Interviewer: The target is a bacterial HAD-IIA family hydrolase.

Target sequence: MALIDHHDGVLFDLDGVLYAGPEAIPGAPEALAELSRRGRQCAFVTNNASRSAADIAEHLVELGIPAHADQVYGSAPAGIKLMSSHVPAPAKVLVTGSDSLRALCRQAGYTVVESAEDAPDAVIQGFEPTIGWTDLAEASYAINRGAQWFATNLDRSVPRERGIAPANGALAEAISFATGQRPRAAGKPEPEMFAQAAEALNLSSPLVIGDRLDTDILGGNRAGFTTALVLTGATTEAEARRATGDEKPDTMLSTLADLFSGENPTPGQS

Starting nanobody, numbered sequentially: QVQLVETGGGLVQPGGSLRLSCTASGFDFSKKYMTWYRQAPGKQRELVAVINVDGSKTNYTDSVRGRFTISRDNTKNMVYLQMNSLKPEDTAVYYCNVYGSDSWGQGTQVTVSS

Predicted structure:
Amino acid sequence: MALIDHHDGVLFDLDGVLYAGPEAIPGAPEALAELSRRGRQCAFVTNNASRSAADIAEHLVELGIPAHADQVYGSAPAGIKLMSSHVPAPAKVLVTGSDSLRALCRQAGYTVVESAEDAPDAVIQGFEPTIGWTDLAEASYAINRGAQWFATNLDRSVPRERGIAPANGALAEAISFATGQRPRAAGKPEPEMFAQAAEALNLSSPLVIGDRLDTDILGGNRAGFTTALVLTGATTEAEARRATGDEKPDTMLSTLADLFSGENPTPGQS
Amino acid sequence: QVQLVETGGGLVQPGGSLRLSCTASGFDFSKKYMTWYRQAPGKQRELVAVINVDGSKTNYTDSVRGRFTISRDNTKNMVYLQMNSLKPEDTAVYYCNVYGSDSWGQGTQVTVSS
């Protein structure tokens, strides 16, 4: 009996699982096509806050992976939800991040400002590779003037085609070092994004697939879901074997094709 | 319409035990992950425990692991929280919920006083 036979849907991480930068992970388009053929639902659960759900879905489609924006569960909406419980709209918000994060804040009813001199009530920070010193400085000025600070996630690093690069958490550490403050953070490994995706898809037996122990596996295990670590991304097999507690995956996959291993071929309509 | 009714709270001394119950209706209980959350005064609501559809898998926040046990009875549409070795920091209003849902009952007050 193949792993997928125990699950009615899959909650996927993106980077290191389905793609790495501009390239699909080998076997990922075929695995998603086979899941669709078997009637298994899927969602994409990502800490990436630099691109909209629509842009993420378009990128997946360009790589041969069918996807719709409503399947994408991102840390930017999670961060805005966290912020709203502390600093309700229509407060002023300085966004350290992408234009898509700015748009989501406006859609949530916030007044997005561009300068600490506008006296924002909050700073929300999400990953954006074009963030520079000037953006971090502006966030610092606002935080030092009393703005409450929120991060869409605190990921340390992100795998890119040239290797490991700093992620949103690394940039947040720069601000923390300068201000002496810590943000309130959303995103994986908090279980809520996984829980929301599973509920929206009406899943009774979700499977979480990710490449990182400290976000995907930890978040999936905290959600009480079955977790699979795929070895195509950030985590080595040696690291996975040493994992303990809620960082220990229920299973490991060499590639996504292993979802279907041990499955007897279903006879065609013969 | 989702309806969640929590019972079993009360006043207890440190080290004591309580068993919370939740009656759920308005959805297919046997197909949903169920949770307990708690909210202490002035704090955010936090996840305490989660249980899968048949009860074969559970997880807990670290502060209650080994002391609290979540269980369910799919024939009665009920979820339970057995709370042992209670501490003053466990004082909160406790809520059950469908995991991932924003529909909340009134909760049940647990007070652990020294």
């Amino acid at each position: 009996m193949a792993l997928i036979d125990h699950h009615d849907g899959v909650l996927f991480d993106l980077d290191g699982v389905l793609y790495a930068g501009p390239e699909a992970i080998p076997g990922a388009p075929e695995a998603l096509a086979e899941l669709s053929r078997r009637g298994r639902q899927c969602a994409f659960v990502t800490n990436n806050a630099s691109r909209s759900a629509a842009d993420i879905a378009e990128h997946l489609v360009e790589l041969g992976i069918p996807a719709h924006a409503d399947q994408v569960y991102g840390s930017a909406p999670a961060g805005i939800k966290l912020m709203s419980s502390h600093v309700p709209a229509p407060a002023k918000v300085l966004v350290t991040g992408s234009d898509s994060l700015r748009a989501l804040c406006r859609q949530a009813g916030y007044t997005v400002v561009e300068s600490a001199e506008d006296a924002p009530d909050a700073v929300i920070q999400g990953f954006e590779p074009t963030i520079g010193w000037t953006d971090l400085a502006e966030a610092s000025y606002a935080i030092n003037r009393g703005a409450q600070w929120f991060a869409t996630n605190l990921d340390r690093s992100v795998p890119r085609e040239r290797g490991i690069a700093p992620a949103n958490g690394a940039l947040a550490e720069a601000i923390s070092f300068a201000t002496g403050q810590r943000p309130r953070a959303a995103g994986k490994p908090e279980p809520e994004m996984f829980a929301q995706a599973a509920e929206a898809l009406n899943l009774s037996s979700p499977l979480v697939i990710g490449d990182r122990l400290d976000t995907d596996i930890l978040g999936g295990n905290r959600a009480g879901f079955t977790t699979a670590l795929v070895l195509t991304g950030a985590t080595t097999e040696a690291e996975a074997r040493r994992a303990t507690g809620d960082e220990k995956p229920d299973t490991m996959l060499s590639t996504l094709a292993d979802l279907f291993s041990g499955e007897n071929p279903t006879p065609g309509q013969s | 319409q989702v309806q969640l009714v929590e019972t079993g709270g009360g006043l207890v001394q440190p080290g004591g035990s309580l068993r919370l119950s939740c009656t759920a209706s308005g959805f297919d209980f046997s197909k949903k992950y169920m949770t307990w959350y708690r909210q202490a005064p002035g704090k955010q609501r936090e996840l305490v425990a989660v249980i899968n559809v048949d009860g074969s898998k559970t997880n807990y926040t670290d502060s209650v692991r080994g002391r609290f046990t979540i269980s369910r009875d799919n024939t009665k549409n009920m979820v339970y929280l057995q709370m042992n070795s209670l501490k003053p920091e466990d004082t909160a209003v406790y809520y059950c919920n469908v995991y991932g849902s924003d529909s909340w009952g009134q909760g049940t007050q647990v007070t652990v006083s020294s």

Designer: Every structure and outcome here is a computed prediction, with nothing measured at the bench.

Interviewer: What happens when the nanobody takes Lys31Tyr and Tyr33Ser in CDR1, plus Tyr99Trp in CDR3?

Designer: It ranks far lower, with no reliable placement on the target. Originally, Lys31's backbone hydrogen-bonds to target Ser204, Tyr33 lies against target Pro206 and Phe225, and Tyr99 against target Ala195, Ala223 and Phe225. Serine removes a ring and tryptophan enlarges one, but their effects can't be separated.

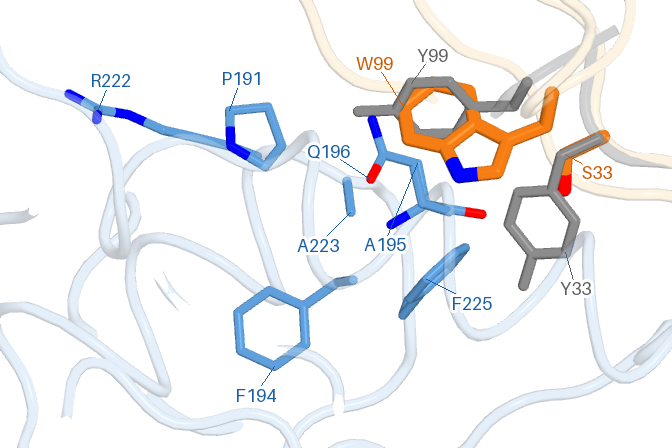
Tyr99Trp and Tyr33Ser near target Ala195, Ala223 and Phe225, with old side chains gray, new ones orange and target residues blue. Each close-up shows one of several predicted models, with close polar atoms joined by dashes; the text goes by what most predictions agree on, which may be fewer bonds.

Interviewer: And Tyr99Trp with Lys32His in CDR1 and Val53Thr in CDR2?

Designer: The calculation strongly disfavors it, and the binding mode becomes uncertain. The starting Lys32 forms a salt bridge with target Glu199 and a hydrogen bond with target Asn202, while Val53 rests on target Ser204. Histidine, shorter and mostly uncharged, may be a poor substitute for lysine.

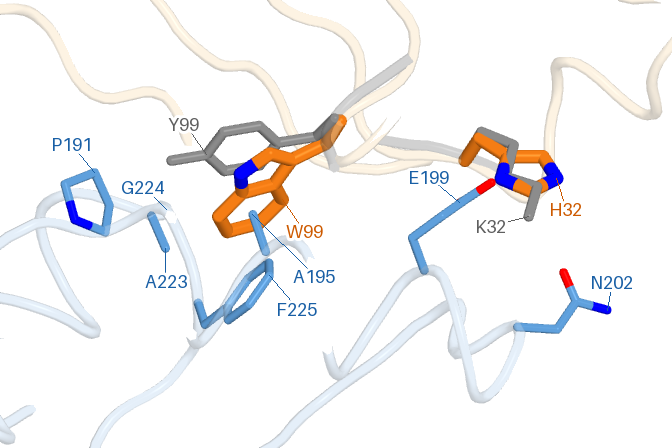
Tyr99Trp and Lys32His with target Ala195, Glu199, Asn202 and Phe225.

Interviewer: How about Val53Ser with Tyr99Phe and Ser101Glu in CDR3?

Designer: This mutant is predicted to bind much worse, and no dependable complex emerges. Serine offers less packing surface than valine, phenylalanine lacks tyrosine's hydroxyl, and glutamate adds charge where Ser101 has no consistent partner. Any of these could matter.

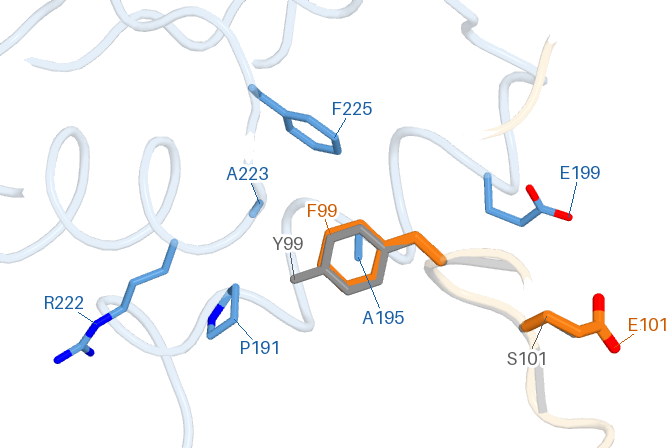
Tyr99Phe and Ser101Glu with target Ala195, Glu199, Ala223 and Phe225.

Interviewer: What does Gly100Val do in CDR3?

Designer: It ranks far higher and becomes the incumbent. Glycine only grazes target Ala195, Gln196 and Glu199, whereas valine packs against them, plausibly filling space along that helix. The framework contacts shift too: binder Gly42's backbone hydrogen-bonds to target Gln181, and binder Gln44 trades target His86 for Gln148 and Trp149. Binder Asp102 loses its salt bridge to target Lys81.

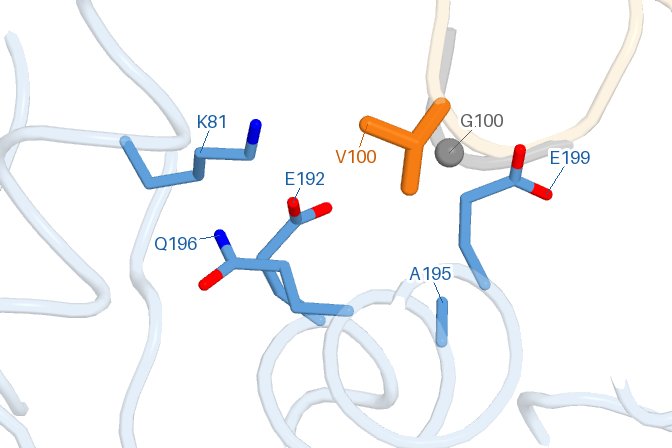
Gly100Val beside target Ala195, Gln196 and Glu199.

Interviewer: Building on Val100, what about Lys57His in CDR2?

Designer: That is predicted to destabilize the complex severely, leaving its arrangement unclear. The incumbent's Lys57 runs along target Gly224 and Phe225 and pairs with target Asp250. Histidine probably lacks the reach and charge to do both.

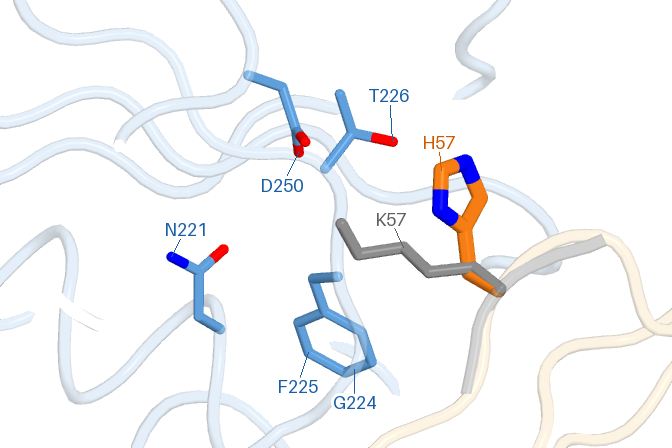
Lys57His with target Gly224, Phe225 and Asp250.

Interviewer: Suppose CDR3 takes Tyr99Phe, Ser101Val and Asp102Gly.

Designer: The mutant ranks far below the incumbent, without a credible docking position. Tyr99 in the incumbent hydrogen-bonds to the backbone of target Arg222 and Ala223, while binder Ser101 and Asp102 merely brush target Ser85. Losing the hydroxyl could contribute, as could a more flexible loop.

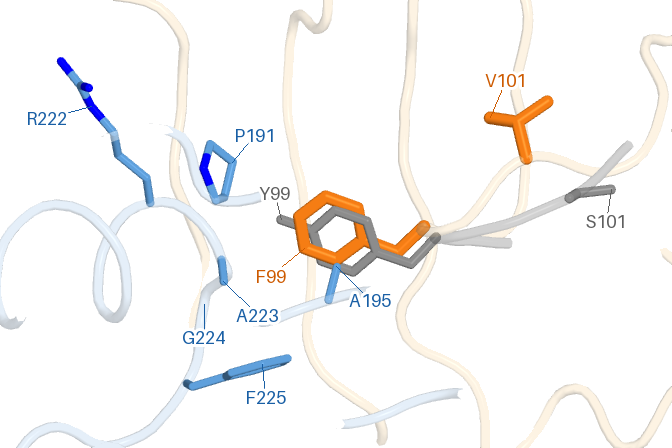
Tyr99Phe and Ser101Val with target Ala195, Arg222, Ala223 and Phe225.

Interviewer: And Lys32Ala, Val53Ser and Asp102Gly together?

Designer: They are predicted to be strongly deleterious, and the nanobody finds no convincing fit. Alanine cannot reproduce Lys32's bonds to target Glu199 and Asn202, and serine offers less to target Ser204. The missing salt bridge is a suspect, though it isn't tested alone.

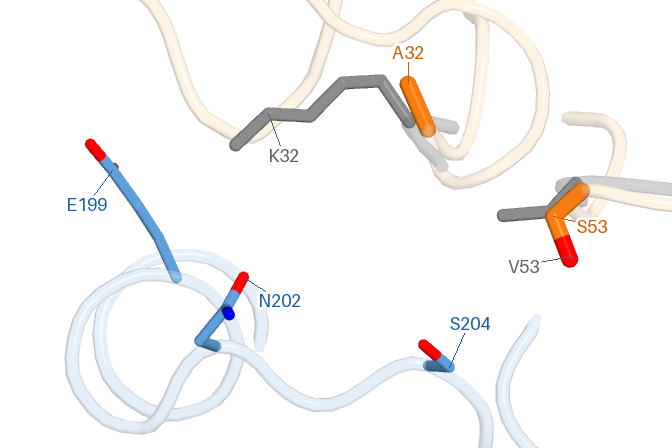
Lys32Ala and Val53Ser with target Glu199, Asn202 and Ser204.

Interviewer: What comes of Asn59Arg in CDR2?

Designer: Predicted binding is much worse, with no trustworthy pose. The incumbent's Asn59 hydrogen-bonds to target Asp246 and the backbone of target Asn221. Arginine might seem suited to an aspartate, but it is probably too long to preserve that compact arrangement.

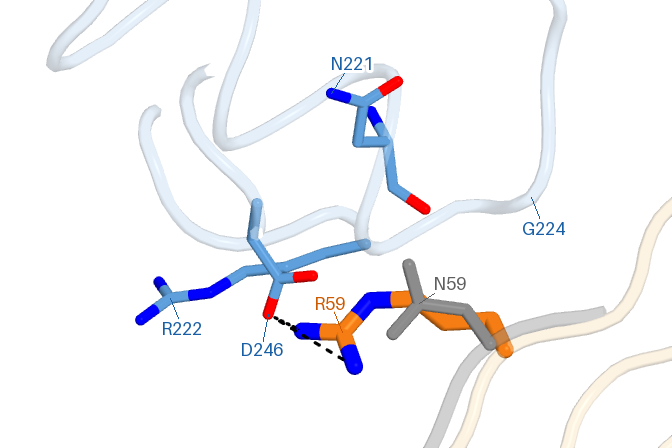
Asn59Arg with target Asn221, Gly224 and Asp246.

Interviewer: What about Tyr33Ser, Val53Pro and Val100Pro?

Designer: That combination ranks far lower, and the nanobody docks differently. Position 33 leaves target Pro206 and Phe225 for Ala89, position 53 leaves target Ser204 for Pro88, and position 100 leaves the target's Ala195 patch for Lys81. Removing a ring while constraining two loops with proline may spoil the original fit.

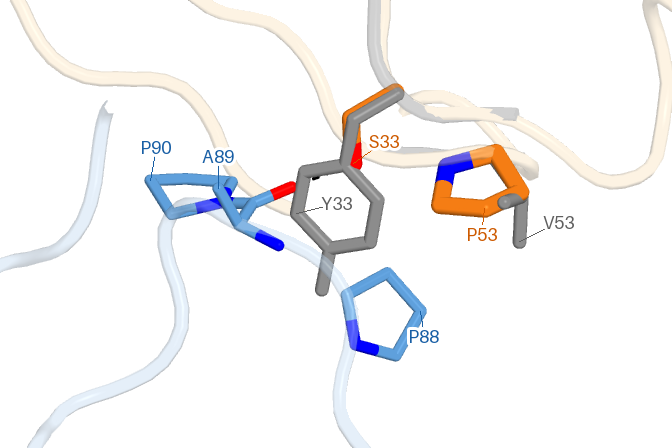
Tyr33Ser and Val53Pro with target Pro88, Ala89 and Pro90.

Interviewer: And Thr58Ile in CDR2?

Designer: It is heavily disfavored by the calculation, although neither side chain keeps a steady hold on the target. Elsewhere, binder Gln44 returns to target His86, the framework contacts gained with Val100 disappear, and binder Lys57 hydrogen-bonds to target Asn221. These shifts don't clearly explain the drop.

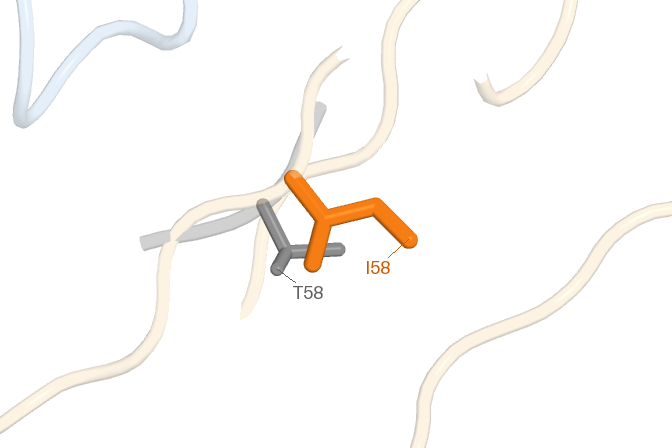
Thr58Ile, with no target residue close enough to draw.

Interviewer: How do Tyr33His, Val100Met and Ser101Leu fare?

Designer: They are predicted to be beneficial, making this the incumbent. His33 gives up target Pro206, keeps Phe225 and hydrogen-bonds to Gly224's backbone. Met100 covers the same target residues as valine, and Leu101 has no lasting contact. Binder Val50 now meets target Ala223, and binder Lys57 engages target Asn221. The framework contacts gained with Val100 vanish here too, so they seem dispensable. No single mutation can take the credit.

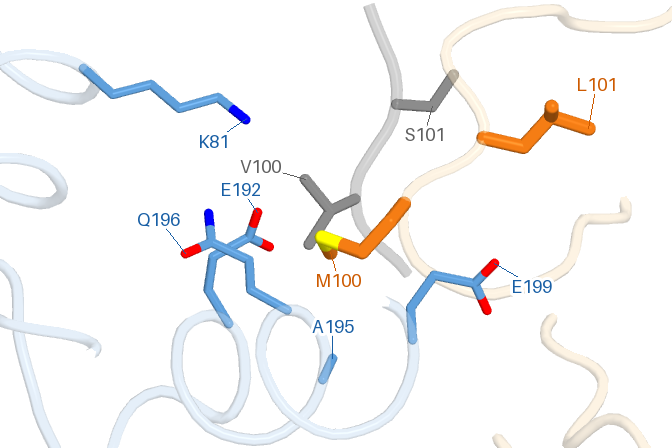
Val100Met and Ser101Leu with target Ala195, Gln196 and Glu199.

Interviewer: On that background, what does Tyr99Leu do?

Designer: The mutant ranks much lower. Leucine keeps target Ala195 and Ala223 and adds Pro191, but loses Phe225 and the hydrogen bond to Ala223's backbone. Binder Lys31 and Lys32 also lose their bonds to target Ser204, Glu199 and Asn202. In this setting, the smaller side chain seems to let the nanobody shift, pulling CDR1 away.

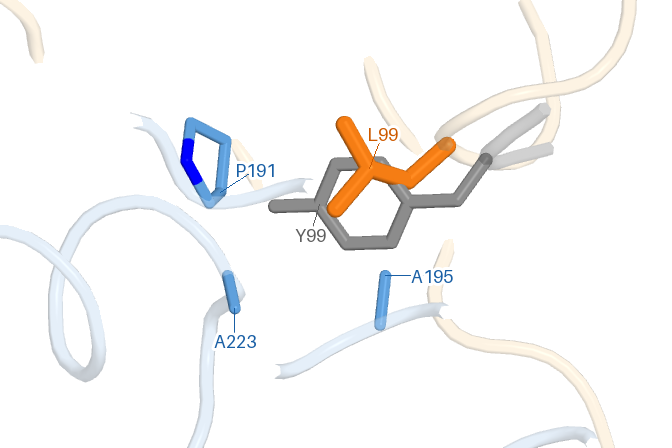
Tyr99Leu with target Pro191, Ala195 and Ala223.

Interviewer: What if Tyr99Leu comes with His33Tyr and Met100Gly?

Designer: This mutant ranks higher and replaces the incumbent. Leu99 packs against target Ala195, Ala223 and Phe225, without tyrosine's hydrogen bond. Tyr33 trades histidine's backbone bond for renewed contact with target Pro206, still touching Phe225. Gly100 only skims the helix, and binder Lys57 loses its Asn221 contacts and its packing against target Phe225. Leucine's effect evidently depends on its neighbors: the restored ring, the room left by glycine, or both may let it settle.

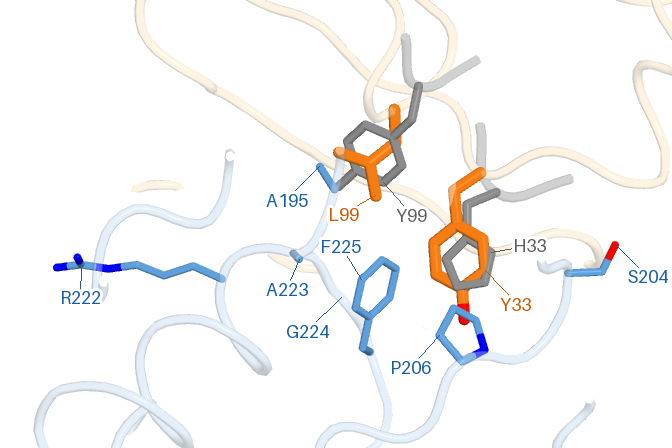
Tyr99Leu and His33Tyr with target Ala195, Pro206, Ala223 and Phe225.

Interviewer: From there, what about Val53Asn?

Designer: The calculation disfavors it by a wide margin. Asparagine replaces valine's packing on target Ser204 with a hydrogen bond to that residue's backbone. The bond perhaps fails to repay the lost nonpolar contact and the cost of stripping water from an amide.

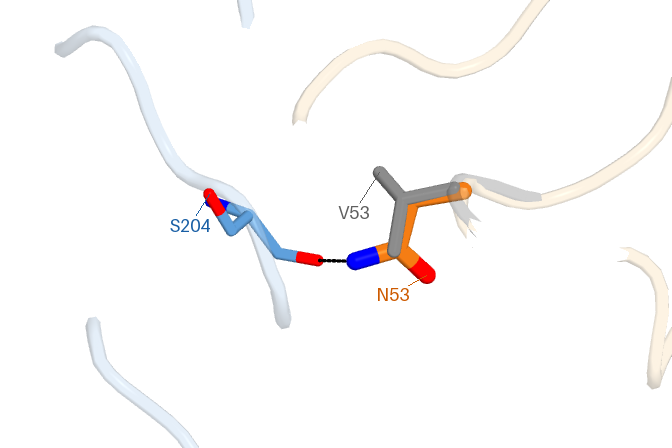
Val53Asn beside target Ser204.

Interviewer: And Lys57Gln, Asn59Gly and Asp102Glu?

Designer: Together they are predicted to destabilize the complex greatly, and its geometry is unresolved. Glutamine cannot form Lys57's salt bridge with target Asp250, and glycine has no side chain to bond with target Asn221 or Asp246. Glutamate keeps the charge that pairs the incumbent's Asp102 with target Lys81, but lengthens its reach. Their individual shares are unknown.

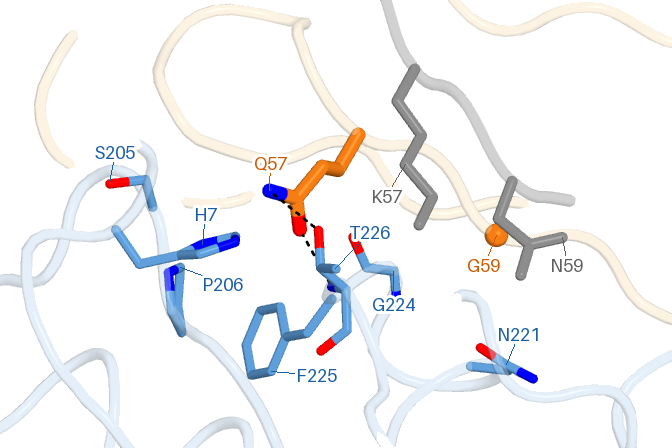
Lys57Gln and Asn59Gly with target Asn221, Gly224 and Phe225.

Interviewer: Which design comes out best overall?

Designer: The mutant made with His33Tyr, Tyr99Leu and Met100Gly, which ranks far above the start and has a confidently predicted interface. Positions 33 and 100 have reverted, so its only net mutations are Tyr99Leu and Ser101Leu. Since Leu101 has no steady target partner, contacts alone don't fully explain the gain.

Its sequence is: QVQLVETGGGLVQPGGSLRLSCTASGFDFSKKYMTWYRQAPGKQRELVAVINVDGSKTNYTDSVRGRFTISRDNTKNMVYLQMNSLKPEDTAVYYCNVLGLDSWGQGTQVTVSS

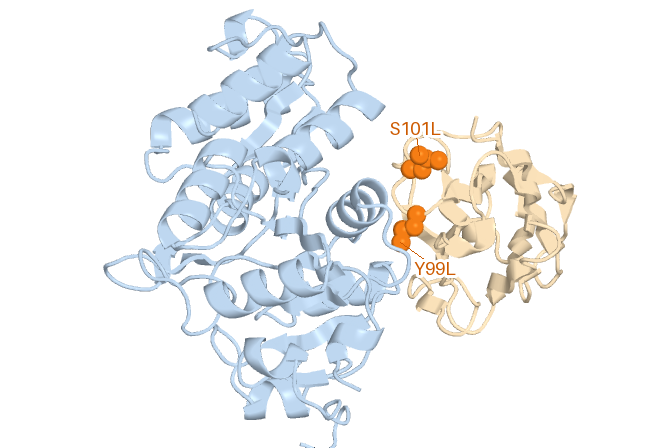
The final complex, with the target pale blue, the binder pale orange and side chains that differ from the start as orange spheres.

Interviewer: So what does this target want from a binder?

Designer: The predictions favor nonpolar cover for target Ala195, Pro206, Ala223 and Phe225, supplied by binder Tyr33, Val50 and Leu99. Choose positions 33, 99 and 100 together: leucine at 99 is favored with Tyr33 and Gly100, but disfavored with His33 and Met100. Valine at 100 helps in the starting design, yet glycine serves in the best one.

Around that patch, they favor long, positive side chains, with binder Lys32 facing target Glu199 and Lys57 facing target Asp250. They also favor a compact hydrogen-bonding Asn59 for target Asn221 and Asp246, and a small nonpolar Val53 against target Ser204. The best design additionally pairs its Arg65 with target Asp246 and its Asp102 with target Lys81.

The calculations argue against histidine at 57, arginine at 59, asparagine at 53 and isoleucine at 58, even though that last position makes no steady contact. Tryptophan or phenylalanine at 99, serine at 33 and the loop prolines appear only in disfavored combinations, so the case against each is less certain.